A tyrosine stood out on the target's surface, projecting from a helix to meet both helices of a 72-residue minibinder. The target was a helix-turn-helix domain-containing protein from Ruminococcus, or possibly one domain of it.

Target sequence: MIGDKIKERREELGLTQGDLEKLTGIGNRMISNFETNKSKPNDETIMILTKALQCDANYLFGYKPGQTLKAVSQSTKAFSSNKIRVLENIQSVLNTLSDDELLNLYDYVSFLAWKRENGSKKPK

Starting binder: SKEELREAIEVLAGEVPRLIRDIRNLIRALREAKGRGDPKEAERIRRRIRFYLGNLIIALFEYYEALEELEQ

Predicted complex (target, then binder):
């Protein structure tokens, strides 16, 4: 059921239903209804959810690697998923970092964001 | 078009500070969870930090790319 996959992916990312509400604009009660299969998201809502959950639609429909040729073909079509692939590569690196390394990376990235406006000043 | 680039730049310029603020709040929450000795909550917060930080890295890359493209 699609709701089980939405919940599984959200929890895999460490996101609360409130996080998903902030990311999508979809109300928390409606997200809960989707995850418990009390209602079914339409195609537009599925598109919003896949973007927020950093996955493709095949994942939410439950197609897994090694399933039918149709399912495998859809889930391995990389031509429509470049951003997802980049995000996965970034996450694989972030997953290897200690707490201190993760915080140091955040500080550096935050500094880069402010450098263009304020020269070499470091933001807090 | 150049107008579309300017609109994208404006959206990204708003998104980046929000992501930075959200991560800063999560870092504070991570320190608090570690201070309480709540390792399950700390690990959940680490996953949230990694998620938002990945989004920040991408947003910043897209922001600078759009600025370069606008200048051409």
């Amino acid at each position: 059921m699609i709701g089980d996959k939405i919940k599984e992916r959200r929890e895999e990312l460490g996101l609360t239903q409130g996080d998903l509400e902030k990311l999508t604009g979809i109300g928390n009660r409606m997200i809960s209804n989707f995850e418990t299969n009390k209602s079914k998201p339409n195609d537009e809502t599925i598109m919003i959810l896949t973007k927020a959950l950093q996955c493709d639609a095949n994942y939410l429909f439950g197609y897994k690697p090694g399933q039918t040729l149709k399912a495998v073909s859809q889930s391995t079509k990389a031509f429509s998923s470049n951003k997802i692939r980049v995000l996965e590569n970034i996450q694989s690196v972030l997953n290897t970092l200690s707490d201190d390394e993760l915080l140091n990376l955040y500080d550096y990235v935050s500094f880069l964001a402010w450098k263009r406006e304020n020269g070499s000043k470091k933001p807090k | 078009s150049k107008e579309e680039l300017r609109e994208a730049i404006e959206v990204l310029a708003g998104e980046v500070p929000r992501l930075i603020r959200d991560i800063r709040n999560l870092i504070r929450a991570l320190r608090e969870a570690k201070g309480r000795g709540d390792p399950k909550e700390a690990e959940r917060i680490r996953r949230r930090i990694r998620f938002y930080l990945g989004n920040l890295i991408i947003a910043l890359f897209e922001y600078y790319e759009a600025l370069e493209e606008l200048e051409q």

That tyrosine, target Tyr106, lay along a largely hydrophobic stretch bordered by charged residues. Each round mutated the template, meaning the best binder so far. The structures and binding outcomes described here were all computed, and none was measured.

## Round 1: I58K

Binder Ile58, in helix 2, rested against target Leu87 and Ile90. With lysine there, the design scored far below the template. No reliable pose emerged, probably because a charged group is costly to bury among aliphatic side chains.

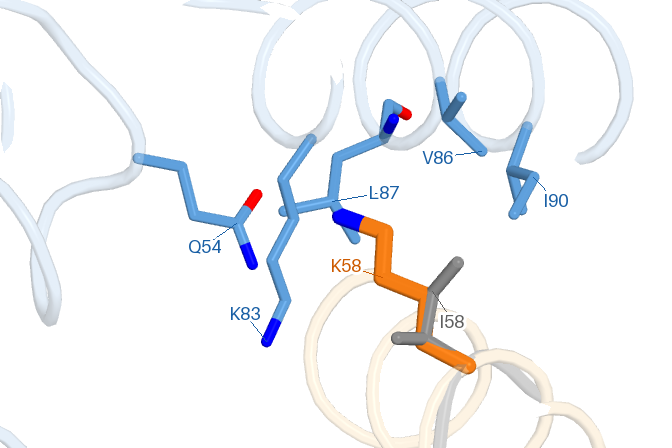
I58K overlaid on the template's pose, with the old side chain gray, the new one orange, and target residues including Leu87 and Ile90 blue. These views use one predicted model apiece and draw its polar contacts as dashes; some don't hold up in repeat predictions, and the text doesn't count them.

## Round 2: K34A

In helix 1, binder Lys34 formed a salt bridge with target Asp99. Replacing it with alanine was expected to hurt binding greatly. The binder could no longer be placed with confidence, suggesting that this charge pair helped to position it.

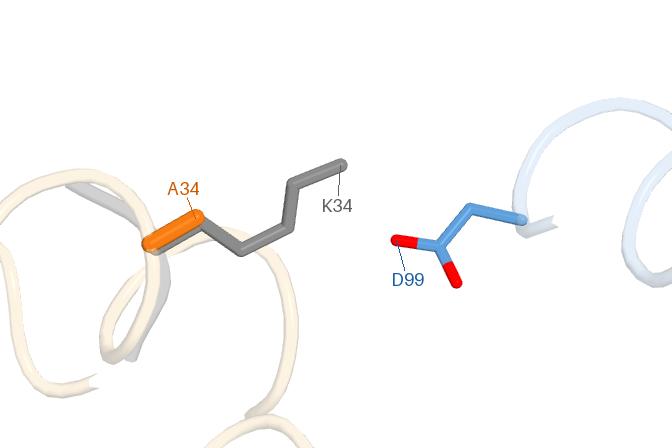
K34A beside target Asp99.

## Round 3: D22T, I27T, R44K, L53I

Binder Asp22 paired with target Lys22, and binder Ile27 touched target Leu103 and Tyr106. Binder Arg44 met target Gly14 and the Leu15 backbone, near the like charge of target Arg10, while binder Leu53 sat among target Leu94, Leu105 and Tyr106. The four mutations made a much poorer predicted binder. Its pose was uncertain. Disturbed hydrophobic packing was plausible, but no single mutation could be blamed.

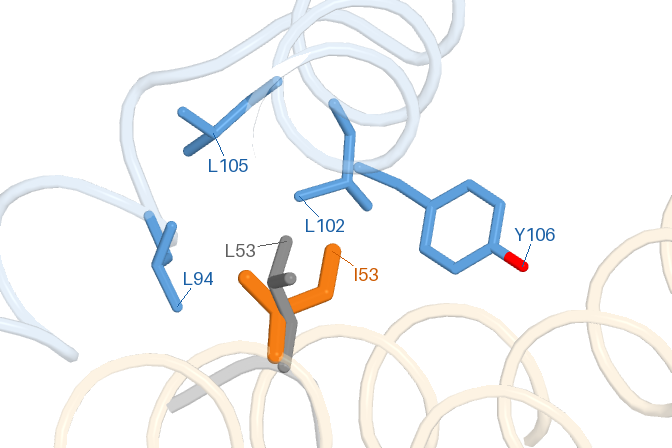
L53I overlaid on the template's pose, among target Leu94, Leu102, Leu105 and Tyr106.

## Round 4: R47Q

Binder Arg47, in helix 2, lay against target Gly14. Predicted binding was reduced with glutamine. The new side chain only grazed target Asn95. Binder Arg50 gained a hydrogen bond to the target Leu94 backbone, but binder Phe51 lost target Leu13 and binder Asn55 lost its bond to target Gln54. Arginine may have steadied this edge of the interface.

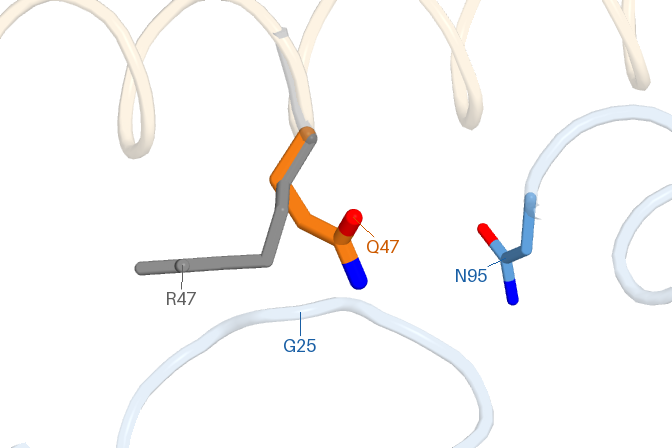
R47Q with target Gly25 and Asn95, the template superimposed on the new pose.

## Round 5: L56F

Binder Leu56 touched target Val109 from helix 2. The phenylalanine variant was far inferior by the score. Its ring reached target Tyr106 and Ser110 as well, while binder Ile20 lost its packing against both. The larger residue seemed to crowd a neighbor out of space that was already well filled.

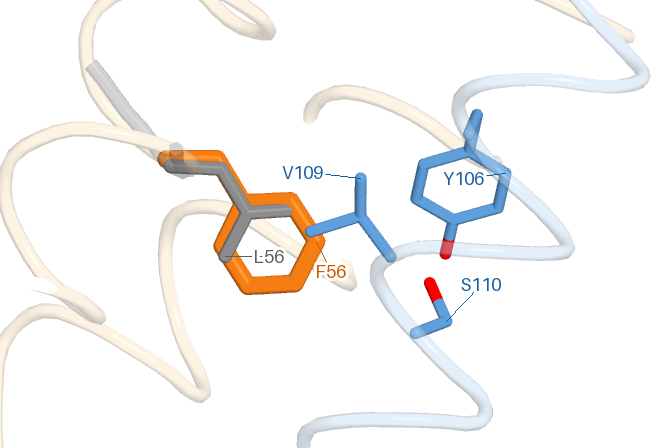
L56F with target Tyr106, Val109 and Ser110.

## Round 6: L53Y

Binder Leu53, nestled against target Leu94, Leu105 and Tyr106, was now mutated alone. Tyrosine sharply reduced predicted binding and left no dependable pose. A long, rigid ring tipped with a hydroxyl probably did not fit this hydrophobic recess.

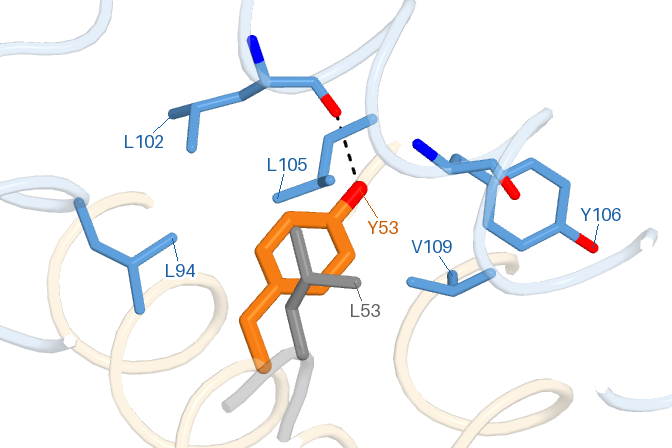
L53Y among target Leu94, Leu102, Leu105, Tyr106 and Val109.

## Round 7: R24Y, R46E, F51L, E71D

Binder Arg24 brushed target Tyr106, and binder Phe51 contacted target Leu13, Leu15, Leu23 and Gln54. Binder Arg46 and Glu71 made salt bridges with target Asp99 and Arg116, respectively. The combination scored far below the template, with no clear binding arrangement. Repulsion between binder Glu46 and target Asp99 was one possible cause, though it was not isolated.

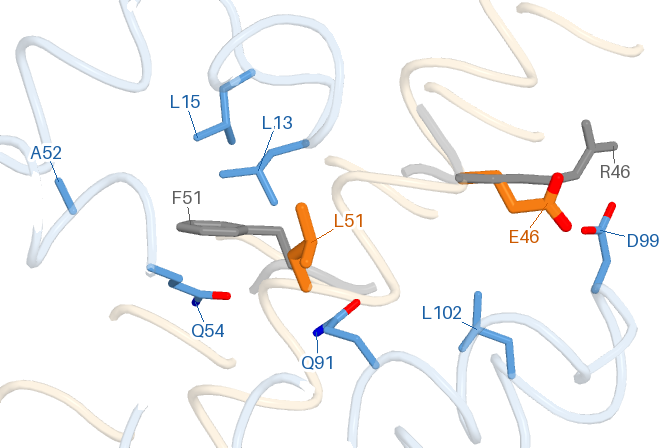
F51L and R46E overlaid on the template's pose, with target residues including Leu13, Leu15 and Asp99.

## Round 8: R47Y

Tyrosine replaced binder Arg47, the residue lying against target Gly14. The result was a much poorer predicted binder. Tyr47 found no lasting partner, and binder Asp22 and Tyr52 lost their polar links to target Lys22 and Asp19, respectively. Bulk apparently could not substitute for arginine's flexible reach or positive charge.

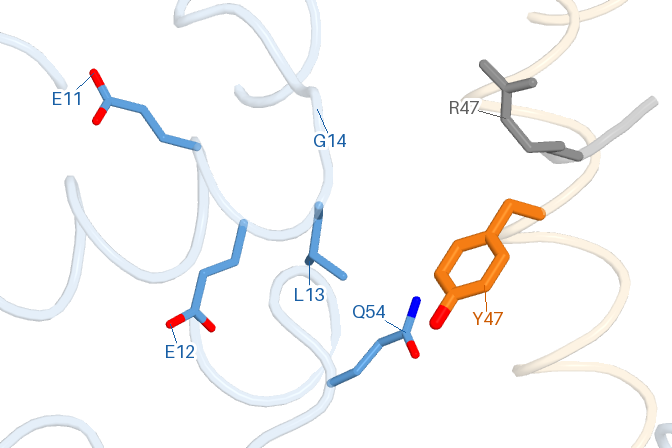
R47Y near target Glu11, Glu12, Leu13, Gly14 and Gln54.

## Round 9: F51I

From helix 2, binder Phe51 pressed against target Leu13, Leu15, Leu23 and Gln54. Isoleucine improved predicted binding, and this variant became the template. Ile51 still touched target Leu13 and Leu15. Binder Arg47 now hydrogen-bonded to the target Glu12 backbone, and binder Tyr52 and Asn55 settled against target Lys22 and Leu23. The smaller side chain may have let its neighbors seat better, outweighing losses such as the salt bridge from binder Asp22 to target Lys22.

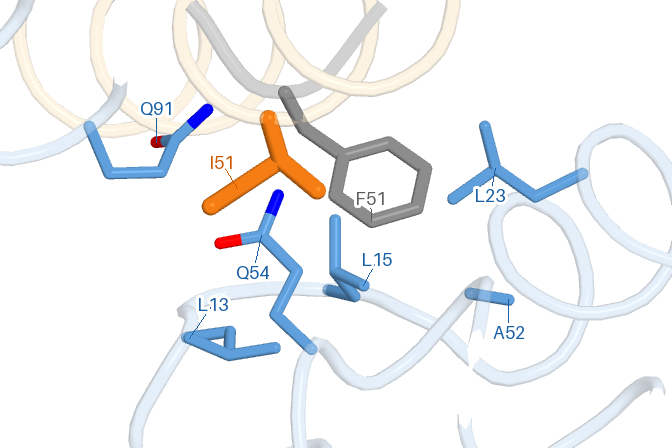
F51I with target residues including Leu13, Leu15, Leu23 and Gln54.

## Round 10: R47D

In the new template, binder Arg47 hydrogen-bonded to the backbone of target Glu12. Aspartate was expected to hurt badly. It made no stable contact, the binder shifted, and binder Ile51 left target Leu13 and Leu15. A short acidic residue cannot donate that bond and may have been repelled by nearby target glutamates. All three replacements here pointed to a preference for a long, positive side chain.

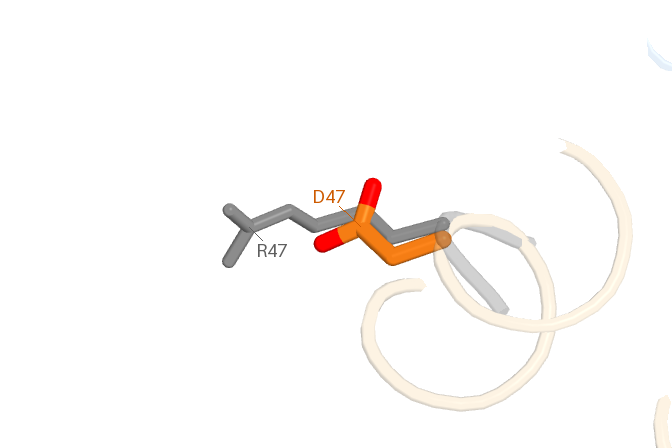
R47D with the template superimposed on the new pose and no target residue near enough to draw.

## Round 11: Y52F

Binder Tyr52, in helix 2, lay across target Asp19, Lys22 and Leu23 and hydrogen-bonded to Asp19. Phenylalanine scored above the template and was carried forward with F51I. The ring kept the same packing partners, and binder Asp22 came to rest against target Lys22. The hydroxyl's hydrogen bond had perhaps not repaid the cost of taking it out of water.

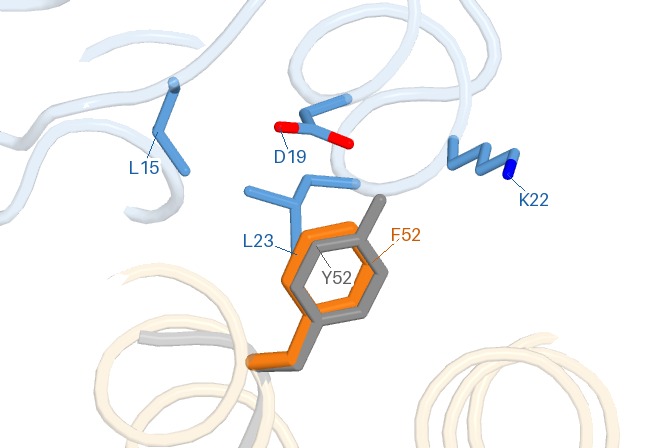
Y52F with target Leu15, Asp19, Lys22 and Leu23.

## Round 12: I45A

Binder Ile45, in helix 2, had no consistent contact with the target. The alanine variant was inferior by the score. Ala45 made no regular contact either, although binder Ile20 lost its packing against target Tyr106. The contacts at the mutated position did not explain the result.

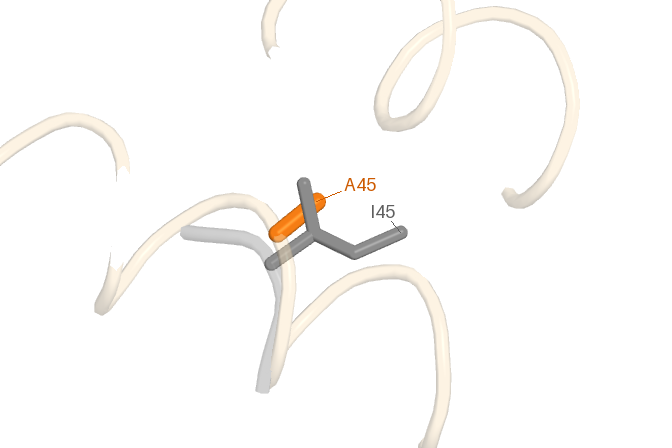
I45A, with no target residue within drawing distance.

## Round 13: P17R, I20V, I58M, F61I

Binder Pro17 and Phe61 had no regular target partners. Binder Ile20 touched target Tyr106 and Ser110, hydrogen-bonding to the tyrosine through its own backbone, and binder Ile58 touched target Leu87. Together the mutations gave a better predicted binder, and all four entered the template.

Binder Arg17 formed a salt bridge with target Glu117, while binder Val20 preserved the isoleucine's contacts. Binder Met58 spanned target Lys83 and Leu87, and binder Ile61 skimmed target Val86 and Ile90. The new charge pair, the broader packing or the removal of a proline from helix 1 could each have contributed, but their effects could not be separated.

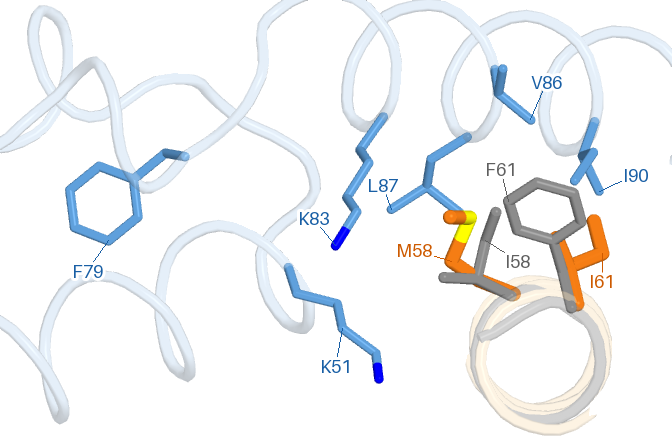
I58M and F61I with target residues including Lys83, Val86, Leu87 and Ile90.

## Round 14: I23T

Binder Ile23 leaned on target Tyr106 from helix 1. With threonine, the design scored below the template. Thr23 still touched the ring, but binder Val20 stopped packing against it, and binder Arg50 lost its hydrogen bonds to the backbone of target Leu94 and Leu97. Although other binder residues moved onto the tyrosine, a smaller, polar side chain probably covered it less well.

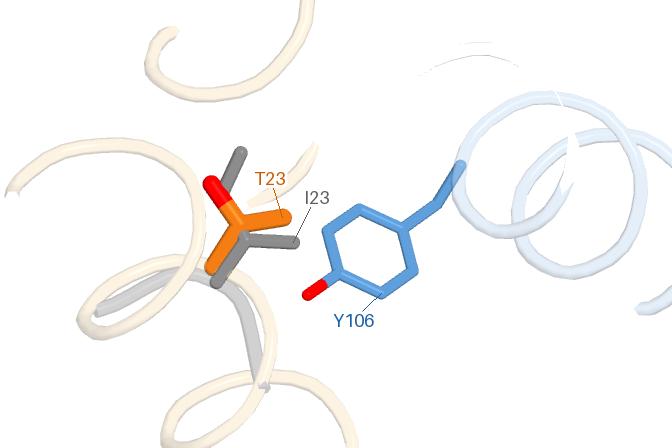
I23T beside target Tyr106, the template superimposed on the new pose.

## Round 15: V16L, V20M, R48E, A59L

Binder Val16 and Ala59 made glancing contact with target Ala113 and Lys51, respectively. Binder Val20 met target Tyr106 and Ser110, and binder Arg48 paired with target Asp19. Predicted binding was greatly reduced. In a shifted pose, binder Met20 also reached target Ala113, while the other three new residues held no contact. Reversing the charge opposite target Asp19 was a reasonable suspect, but the added bulk could also have mattered.

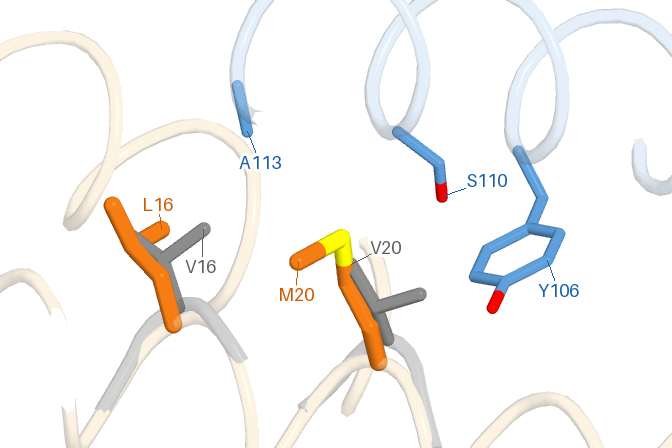
V20M and V16L with target Tyr106, Ser110 and Ala113, the template superimposed on the new pose.

## Round 16: F52L

Binder Phe52 covered target Asp19, Lys22 and Leu23. Leucine in its place gave a far poorer predicted binder. Leu52 did not engage the target, the pose moved, and binder Arg47 and Arg48 lost their links to target Glu12 and Asp19. Since tyrosine and phenylalanine had both packed here, the patch seemed to need a broad, flat ring.

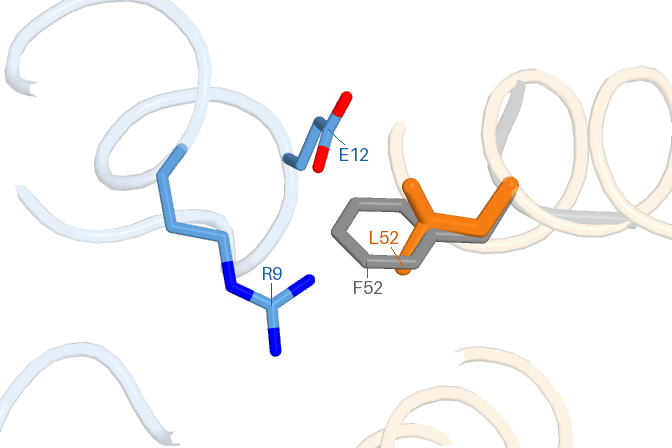
F52L with target Arg9 and Glu12, the template superimposed on the new pose.

## The resulting design

The best design came from round 13 and scored far above the start, with a confidently predicted interface. It carried P17R, I20V, F51I, Y52F, I58M and F61I.

Final binder: SKEELREAIEVLAGEVRRLVRDIRNLIRALREAKGRGDPKEAERIRRRIRIFLGNLIMALIEYYEALEELEQ

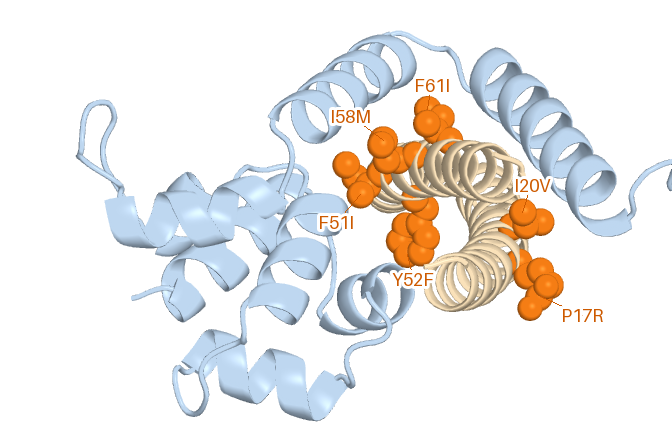
The whole final complex, with the target pale blue, the binder pale orange and the side chains that differ from the start as orange spheres.

The predictions favored closely fitting aliphatic residues around target Tyr106 and Val109, supplied by binder positions 20, 23, 27, 53 and 56, and an uncharged, hydrophobic residue at binder position 58 facing target Leu87. Toward the target's N-terminus, they preferred binder Ile51 against target Leu13 and Leu15, and an aromatic ring at binder position 52, best without a hydroxyl.

Around this core, they favored complementary polar contacts: binder Lys34 opposite target Asp99, and binder Arg47 reaching the target Glu12 backbone. Binder Arg17, Arg46 and Arg48 fitted the same pattern opposite target Glu117, Asp99 and Asp19, although those positions were only mutated in combinations.

By these predictions, the binder changes to avoid were aromatic bulk at 53 or 56, threonine at 23, lysine at 58, loss of the ring at 52, and loss of the long basic side chains at 34 or 47. Even trimming Ile45, which had no regular target partner, was expected to hurt.